Client: My target is a DUF6883 domain-containing protein from Chromatiaceae, possibly just one domain of it: MRLPNANRAAIRPEKITHYLLSDDHPAGRHKARFFRACGFSKAAWKQLEAALLQHAVEHPVYEEQSTPFGVSYAIDGPLPSPDGRAPSIRAIWFLESGQNAPQFVTAYPLKARRN

The starting design is an 83-residue minibinder: GEEEALAFAKEFAEEKFGEEYELEFIDSAAISDKVLMAIFTRRPKSDPEATKERLYIYVEKKDGKLIVYIARGGEVKEVIIIN

Modelled complex:
Amino acid sequence: MRLPNANRAAIRPEKITHYLLSDDHPAGRHKARFFRACGFSKAAWKQLEAALLQHAVEHPVYEEQSTPFGVSYAIDGPLPSPDGRAPSIRAIWFLESGQNAPQFVTAYPLKARRN
Amino acid sequence: GEEEALAFAKEFAEEKFGEEYELEFIDSAAISDKVLMAIFTRRPKSDPEATKERLYIYVEKKDGKLIVYIARGGEVKEVIIIN
Repeated sequence: MRLPNANRAAIRPEKITHYLLSDDHPAGRHKARFFRACGFSKAAWKQLEAALLQHAVEHPVYEEQSTPFGVSYAIDGPLPSPDGRAPSIRAIWFLESGQNAPQFVTAYPLKARRN
Repeated sequence: GEEEALAFAKEFAEEKFGEEYELEFIDSAAISDKVLMAIFTRRPKSDPEATKERLYIYVEKKDGKLIVYIARGGEVKEVIIIN
């Protein structure tokens, strides 16, 4: 199963520049360290945008969650990065009821843990 | 704002589940101007070998009230209105 309308997926630029790559955002600070360690930067923020959009097209939906507001989709897979590595991430997208373009919500690294 | 909604979600999760479950905060993000999504894992304290379950808490600000949605396994399981 794939993200519905993945070719219409959109990311607000501030989610990248002021959330994922911001040291000052309360919820995003640890993620900023991760993405910068992968070679992403605010100055070249479109590299992370492109990587996240491609990730959403290339990988299946791991989990969907129906809500009264729409449906969230969790997508797991490797994220090719500027440093040459491809760490596994979860990206979450939200398709609001009545809309046709999934919007980026968040992304974070995955750790392989059992038990 | 978003910071206040997140603080509420963390406090709510601890109040509702913290006695029975070990909770771990994973991430949060605004999904709209009015809704925050907060993601946790939980495991019963009584069974430390249990597989951790993902727990989603959505906090919606509507008409001067907070509406909390608790979701697990792809579905909203409980809706709580805070006046």

How does it sit?

Consultant: Its strands lie against a mostly beta-sheet surface of the target. Binder A29, I31 and M37 cover a hydrophobic patch at target I92, F94 and V105, while binder V35, Y58 and Y69 gather around target F69, on a loop. Binder D27 and R54 form salt bridges with target K31 and E63, respectively. Every structure and binding change here is a computational prediction, unconfirmed by measurement.

Client: With that as the working design, what does R to Y at position 72 do?

Consultant: R72, on the fourth strand, only grazes target Q65. The edit is predicted to be harmless, but no improvement. Tyrosine makes the same glancing contact, so arginine stays.

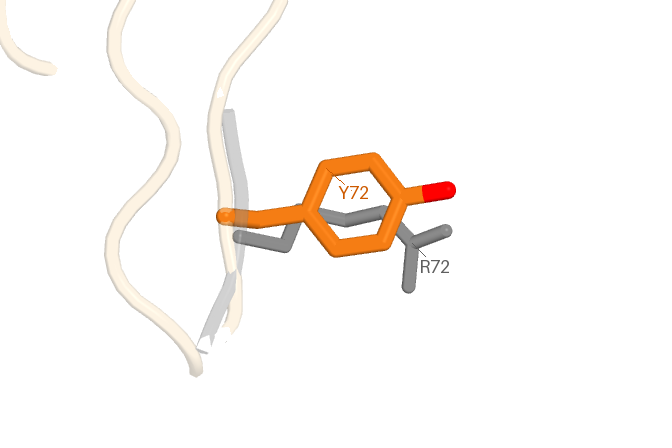
R to Y at position 72, with the old side chain gray and the new orange; target residues, blue in these close-ups, are too distant to appear here. Throughout, dashed lines are the polar contacts of just the one model drawn; the text follows the consensus of the predictions, so the two can differ.

Client: And G to P at position 74?

Consultant: G74 sits in a loop, hydrogen-bonded backbone to backbone with target S66. The variant ranks about level and is set aside. Proline preserves that bond, suggesting the loop can accommodate its ring.

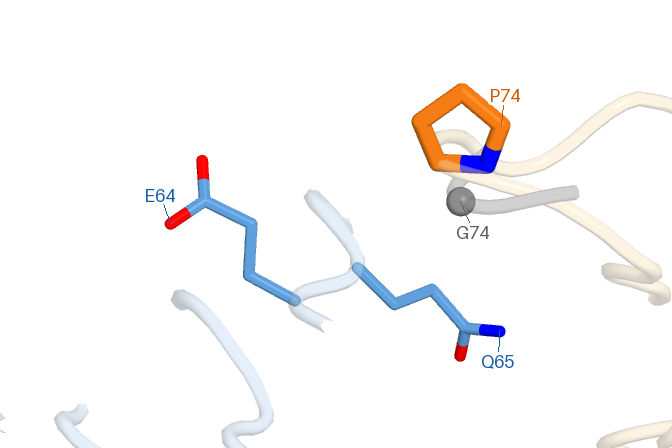
G to P at position 74, beside target E64 and Q65.

Client: What about R to K at position 54?

Consultant: R54, on the third strand, pairs with target E63 but also lies near the positive target R90. Predicted binding hardly changes, so arginine remains. Lysine gives up the salt bridge and keeps the like-charge pairing, which suggests that bridge contributes little.

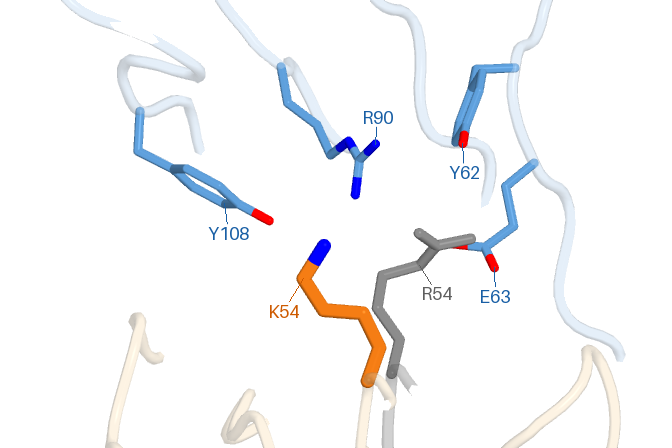
R to K at position 54, with target Y62, E63, R90 and Y108.

Client: I to V at position 31?

Consultant: I31, on the first strand, rests against target F94 and V105. Valine is predicted to be tolerated, without earning a place. It reaches both residues, so isoleucine's extra carbon seems dispensable.

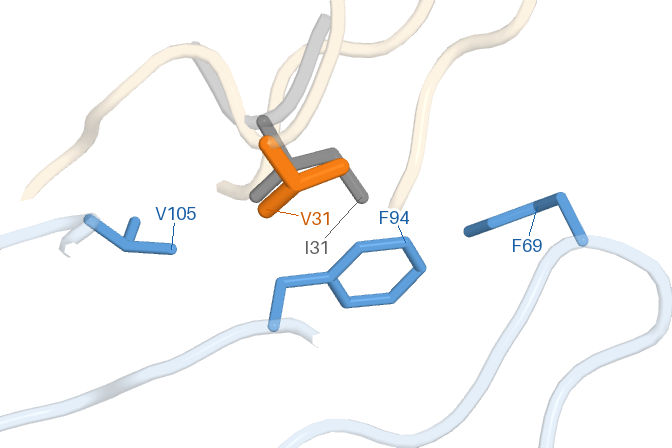
I to V at position 31, among target F69, F94 and V105.

Client: How does E to D at position 2 fare?

Consultant: E2, in the first helix, just brushes target H25. The ranking is essentially unchanged, and glutamate stays. The shorter aspartate has no lasting target contact, but there is probably little to lose.

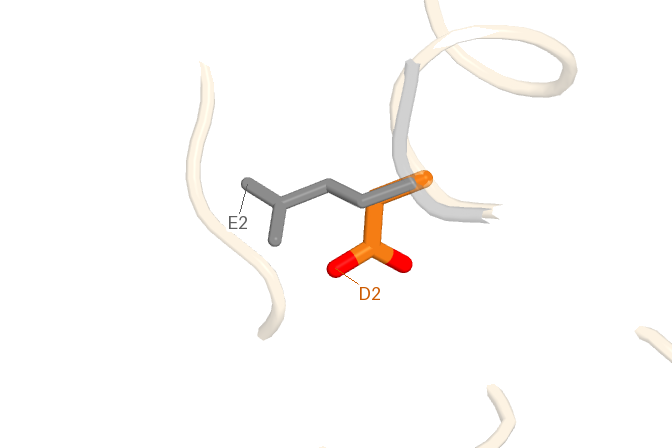
E to D at position 2, with the old binder overlaid on the new pose.

Client: Y to R at position 56?

Consultant: Y56, on the third strand, hydrogen-bonds to target E63 and leans on target Q65. This is predicted to be harmless and is not carried forward. Arginine still lies against Q65 and bonds to target S72 instead, plausibly an even trade.

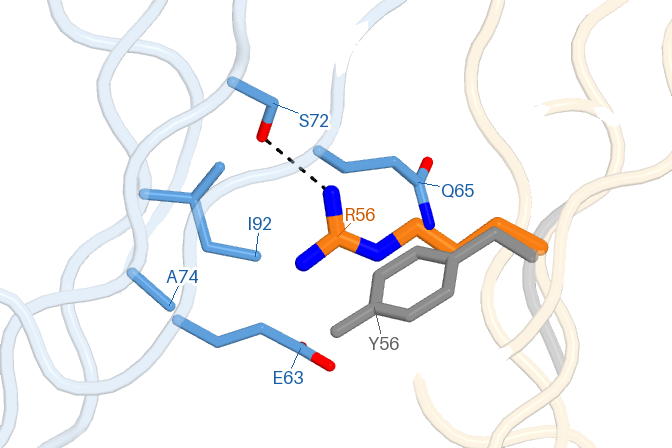
Y to R at position 56, near target E63, Q65 and S72.

Client: And Y to R at position 58?

Consultant: Y58, further along that strand, presses against target T67 and F69. The edit is predicted to be severely damaging, so it is dropped. No reliable pose emerges, leaving the new contacts unknown. A likely cause is the cost of partly burying a charge beside the nonpolar ring of F69.

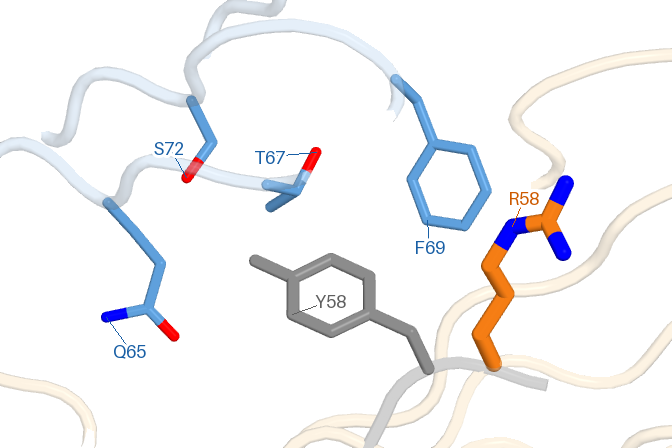
Y to R at position 58, overlaid on the earlier design's pose near target T67 and F69.

Client: What happens with E to T at position 2?

Consultant: E2 has only its faint contact with target H25. The variant ranks alongside the working design, which stands. Threonine finds no steady partner, again suggesting a peripheral position.

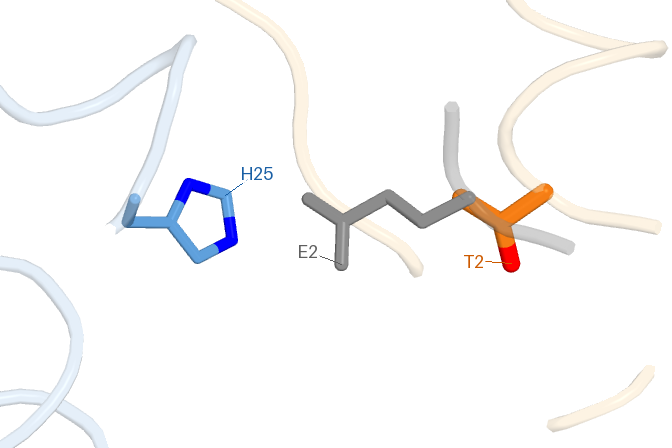
E to T at position 2, with target H25.

Client: Y to I at position 58?

Consultant: This replaces the tyrosine lying on target T67 and F69. It is predicted to strengthen binding, and the variant becomes the working design. Isoleucine keeps both contacts. Elsewhere, binder D27 gains packing and a hydrogen bond with target Y19 while losing its salt bridge to target K31. Isoleucine is nonpolar, unlike arginine, and its compact, branched shape suits a strand, so it may fit this spot more comfortably than tyrosine.

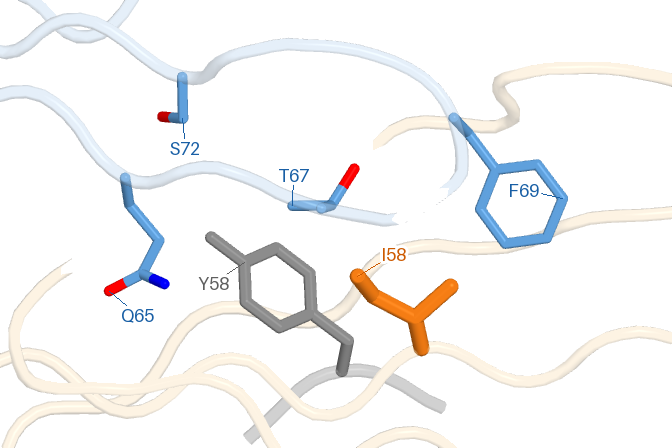
Y to I at position 58, with target Q65, T67, F69 and S72.

Client: What about A to D at position 71?

Consultant: A71, on the fourth strand, sets its methyl group against target Q65. Aspartate is predicted to destabilize the complex greatly, and alanine is retained. The variant has no trustworthy pose to inspect. Possibly a larger, charged group cannot fit there while staying hydrated.

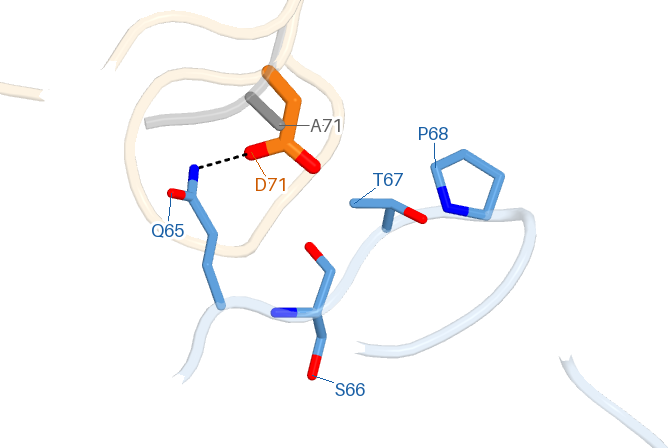
A to D at position 71, facing target Q65, S66, T67 and P68.

Client: E to R at position 49?

Consultant: E49 is a loop residue with no persistent target contact. Reversing its charge is predicted to be tolerated, with no gain to keep. Arginine finds no steady partner either.

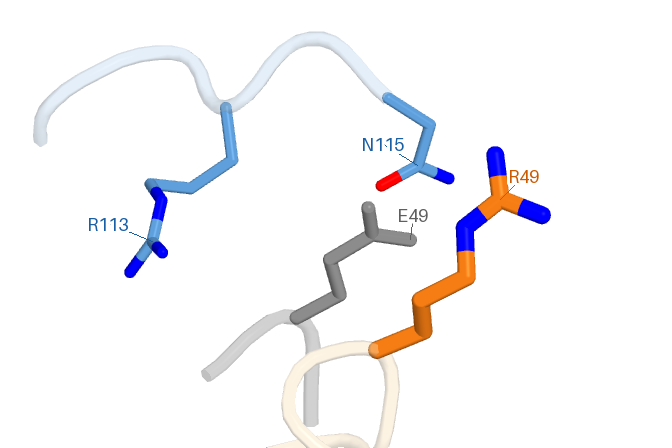
E to R at position 49, with target R113 and N115.

Client: And E to K at position 49?

Consultant: Starting from the same unengaged glutamate, this variant ranks about the same and is left aside. Lysine also stays free of the target, probably facing solvent.

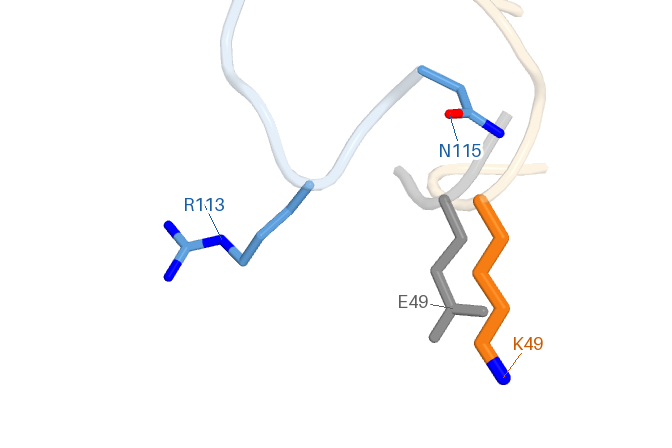
E to K at position 49, with target R113 and N115.

Client: R to L at position 72?

Consultant: R72 still skims target Q65. Leucine is predicted to be harmless, though it is not adopted. It touches Q65 just as lightly, so there seems to be little surface for a hydrophobic group to bury.

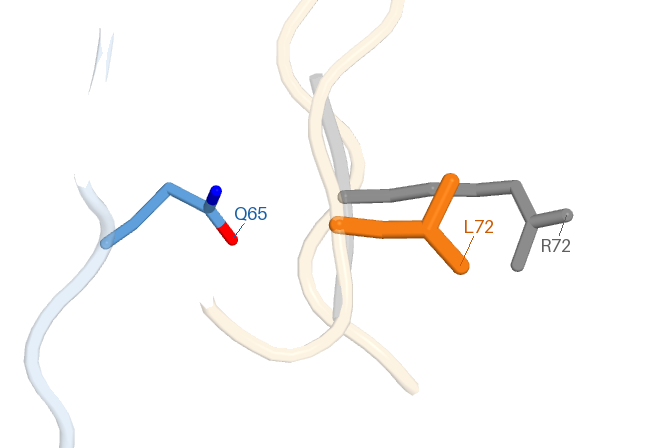
R to L at position 72, beside target Q65.

Client: E to Q at position 49?

Consultant: E49 has no regular partner on the target. Predicted binding holds steady, and so does the working design. Glutamine is equally unengaged, so charge here appears unimportant.

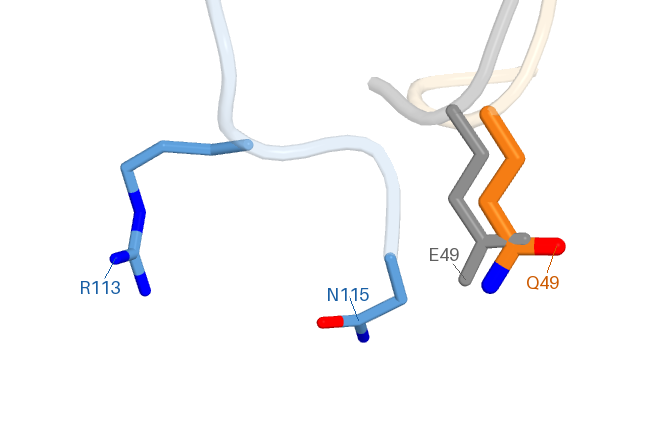
E to Q at position 49, with target R113 and N115.

Client: What does G to A at position 74 do?

Consultant: In the working design, the G74 backbone hydrogen-bonds to target Q65. The edit is predicted to weaken binding, so glycine stays. Alanine makes no stable contact, and neighboring binder E75 also loses its backbone bond to Q65. The loop may shift. Since proline is tolerated in the starting design, this looks more like a matter of loop shape than a strict need for glycine.

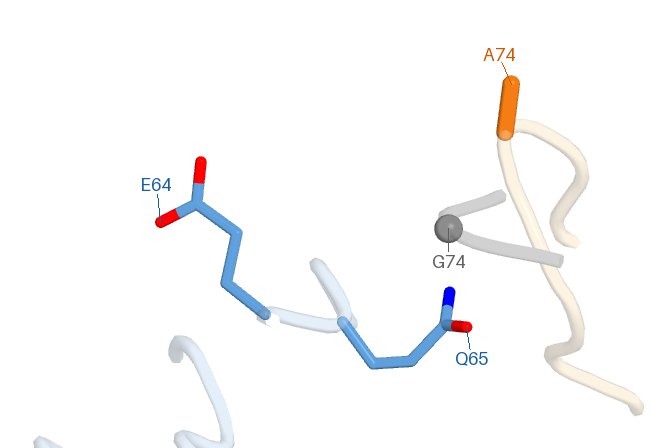
G to A at position 74, beside target E64 and Q65.

Client: A to Y at position 29?

Consultant: A29, on the first strand, touches target V105. Tyrosine is predicted to be advantageous and joins I58 in the working design. It keeps that contact, extends over target F94 and Q103, and hydrogen-bonds to target E96. The ring probably covers surface that alanine leaves open, while its hydroxyl suits the polar rim of the patch.

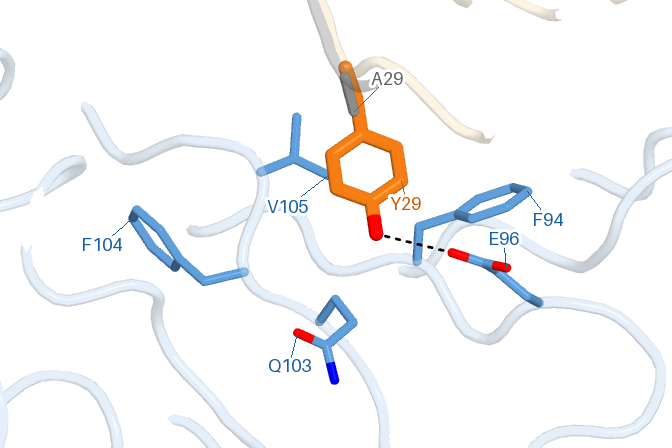
A to Y at position 29, with target F94, E96, Q103 and V105.

Client: How does R to Y at position 72 fare on this background?

Consultant: R72 remains at the fringe of target Q65. The variant ranks neither higher nor lower to any real degree, and is not kept. Tyrosine again makes only marginal contact there.

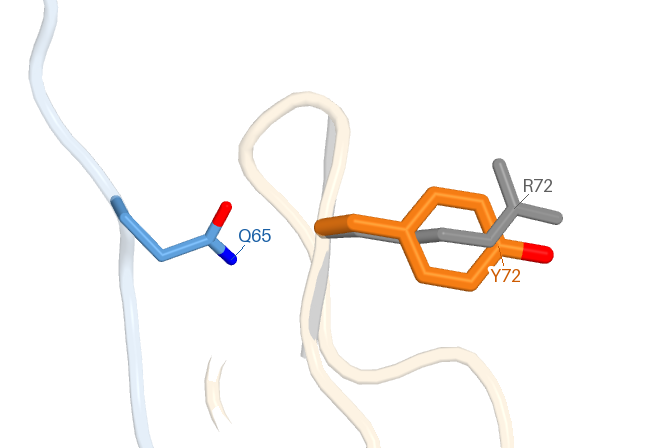
R to Y at position 72, beside target Q65.

Client: D to Q at position 27?

Consultant: D27, on the first strand, now forms a salt bridge with target K15, and both hydrogen-bonds to and rests against target Y19 and T106. Glutamine is predicted to be harmful and is discarded. It keeps the Y19 bond and lies against target Y19, V105 and T106, but the salt bridge and the T106 bond disappear. The short, charged carboxylate apparently serves this polar site better than a longer, neutral amide.

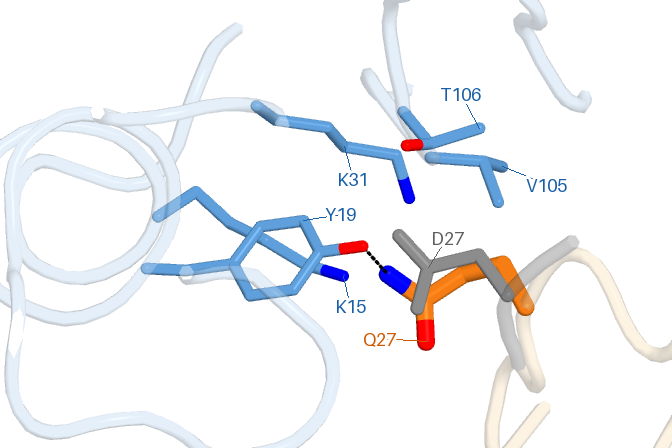
D to Q at position 27, with target K15, Y19, K31, V105 and T106.

Client: And R to L at position 54?

Consultant: R54 lies against target E63 and R90, attracted to the first and sharing the second's charge. Leucine is predicted to stabilize the complex and enters the working design. It makes only light contact with target E63, A74, R90, I92 and Y108. Relief of repulsion from R90 may outweigh the lost salt bridge, which fits lysine keeping the charge and bringing no gain.

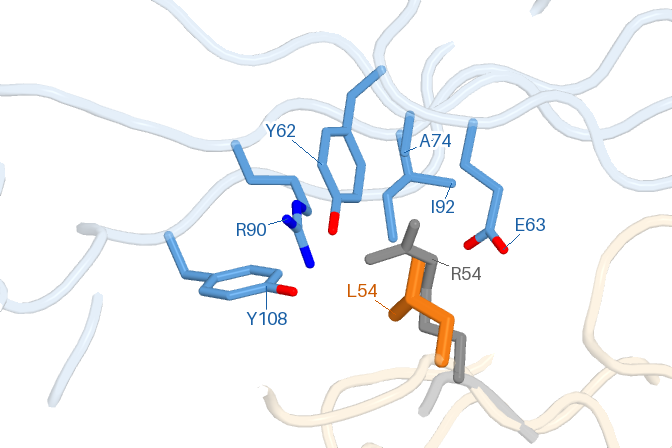
R to L at position 54, among target E63, A74, R90, I92 and Y108.

Client: Which design is best overall?

Consultant: The one combining Y to I at position 58, A to Y at position 29 and R to L at position 54. It ranks far higher than the start, with a confidently predicted interface: GEEEALAFAKEFAEEKFGEEYELEFIDSYAISDKVLMAIFTRRPKSDPEATKELLYIIVEKKDGKLIVYIARGGEVKEVIIIN

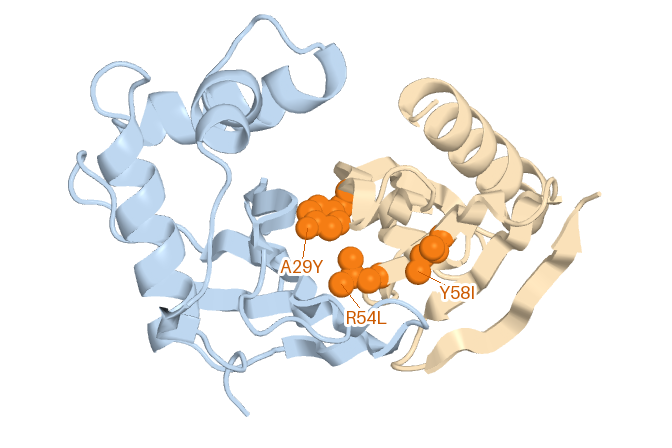
The whole final complex, with the target pale blue, the binder pale orange and side chains that differ from the start as orange spheres.

Client: So what does this target want from a binder?

Consultant: The predictions favor nonpolar coverage of two areas. Around target F69, that comes from binder I31, V35, I58 and Y69. Across target I92, F94 and V105, it comes from binder Y29, I31, M37 and I39, with Y29 also bonding to target E96.

Among polar contacts, they favor aspartate at binder position 27, facing target K15, Y19 and T106, and a loop around binder G74 whose backbone can bond to target Q65 and S66. Near target R90, uncharged leucine at position 54 is preferred to a positive side chain. Position 56 accepts tyrosine or arginine, position 31 accepts valine, and positions 2, 49 and 72 are indifferent to the edits tried.

They argue most strongly against arginine at 58 and aspartate at 71, where a nonpolar side chain and a small alanine, respectively, are favored. Glutamine at 27 and alanine at 74 are also predicted to weaken binding and are best avoided.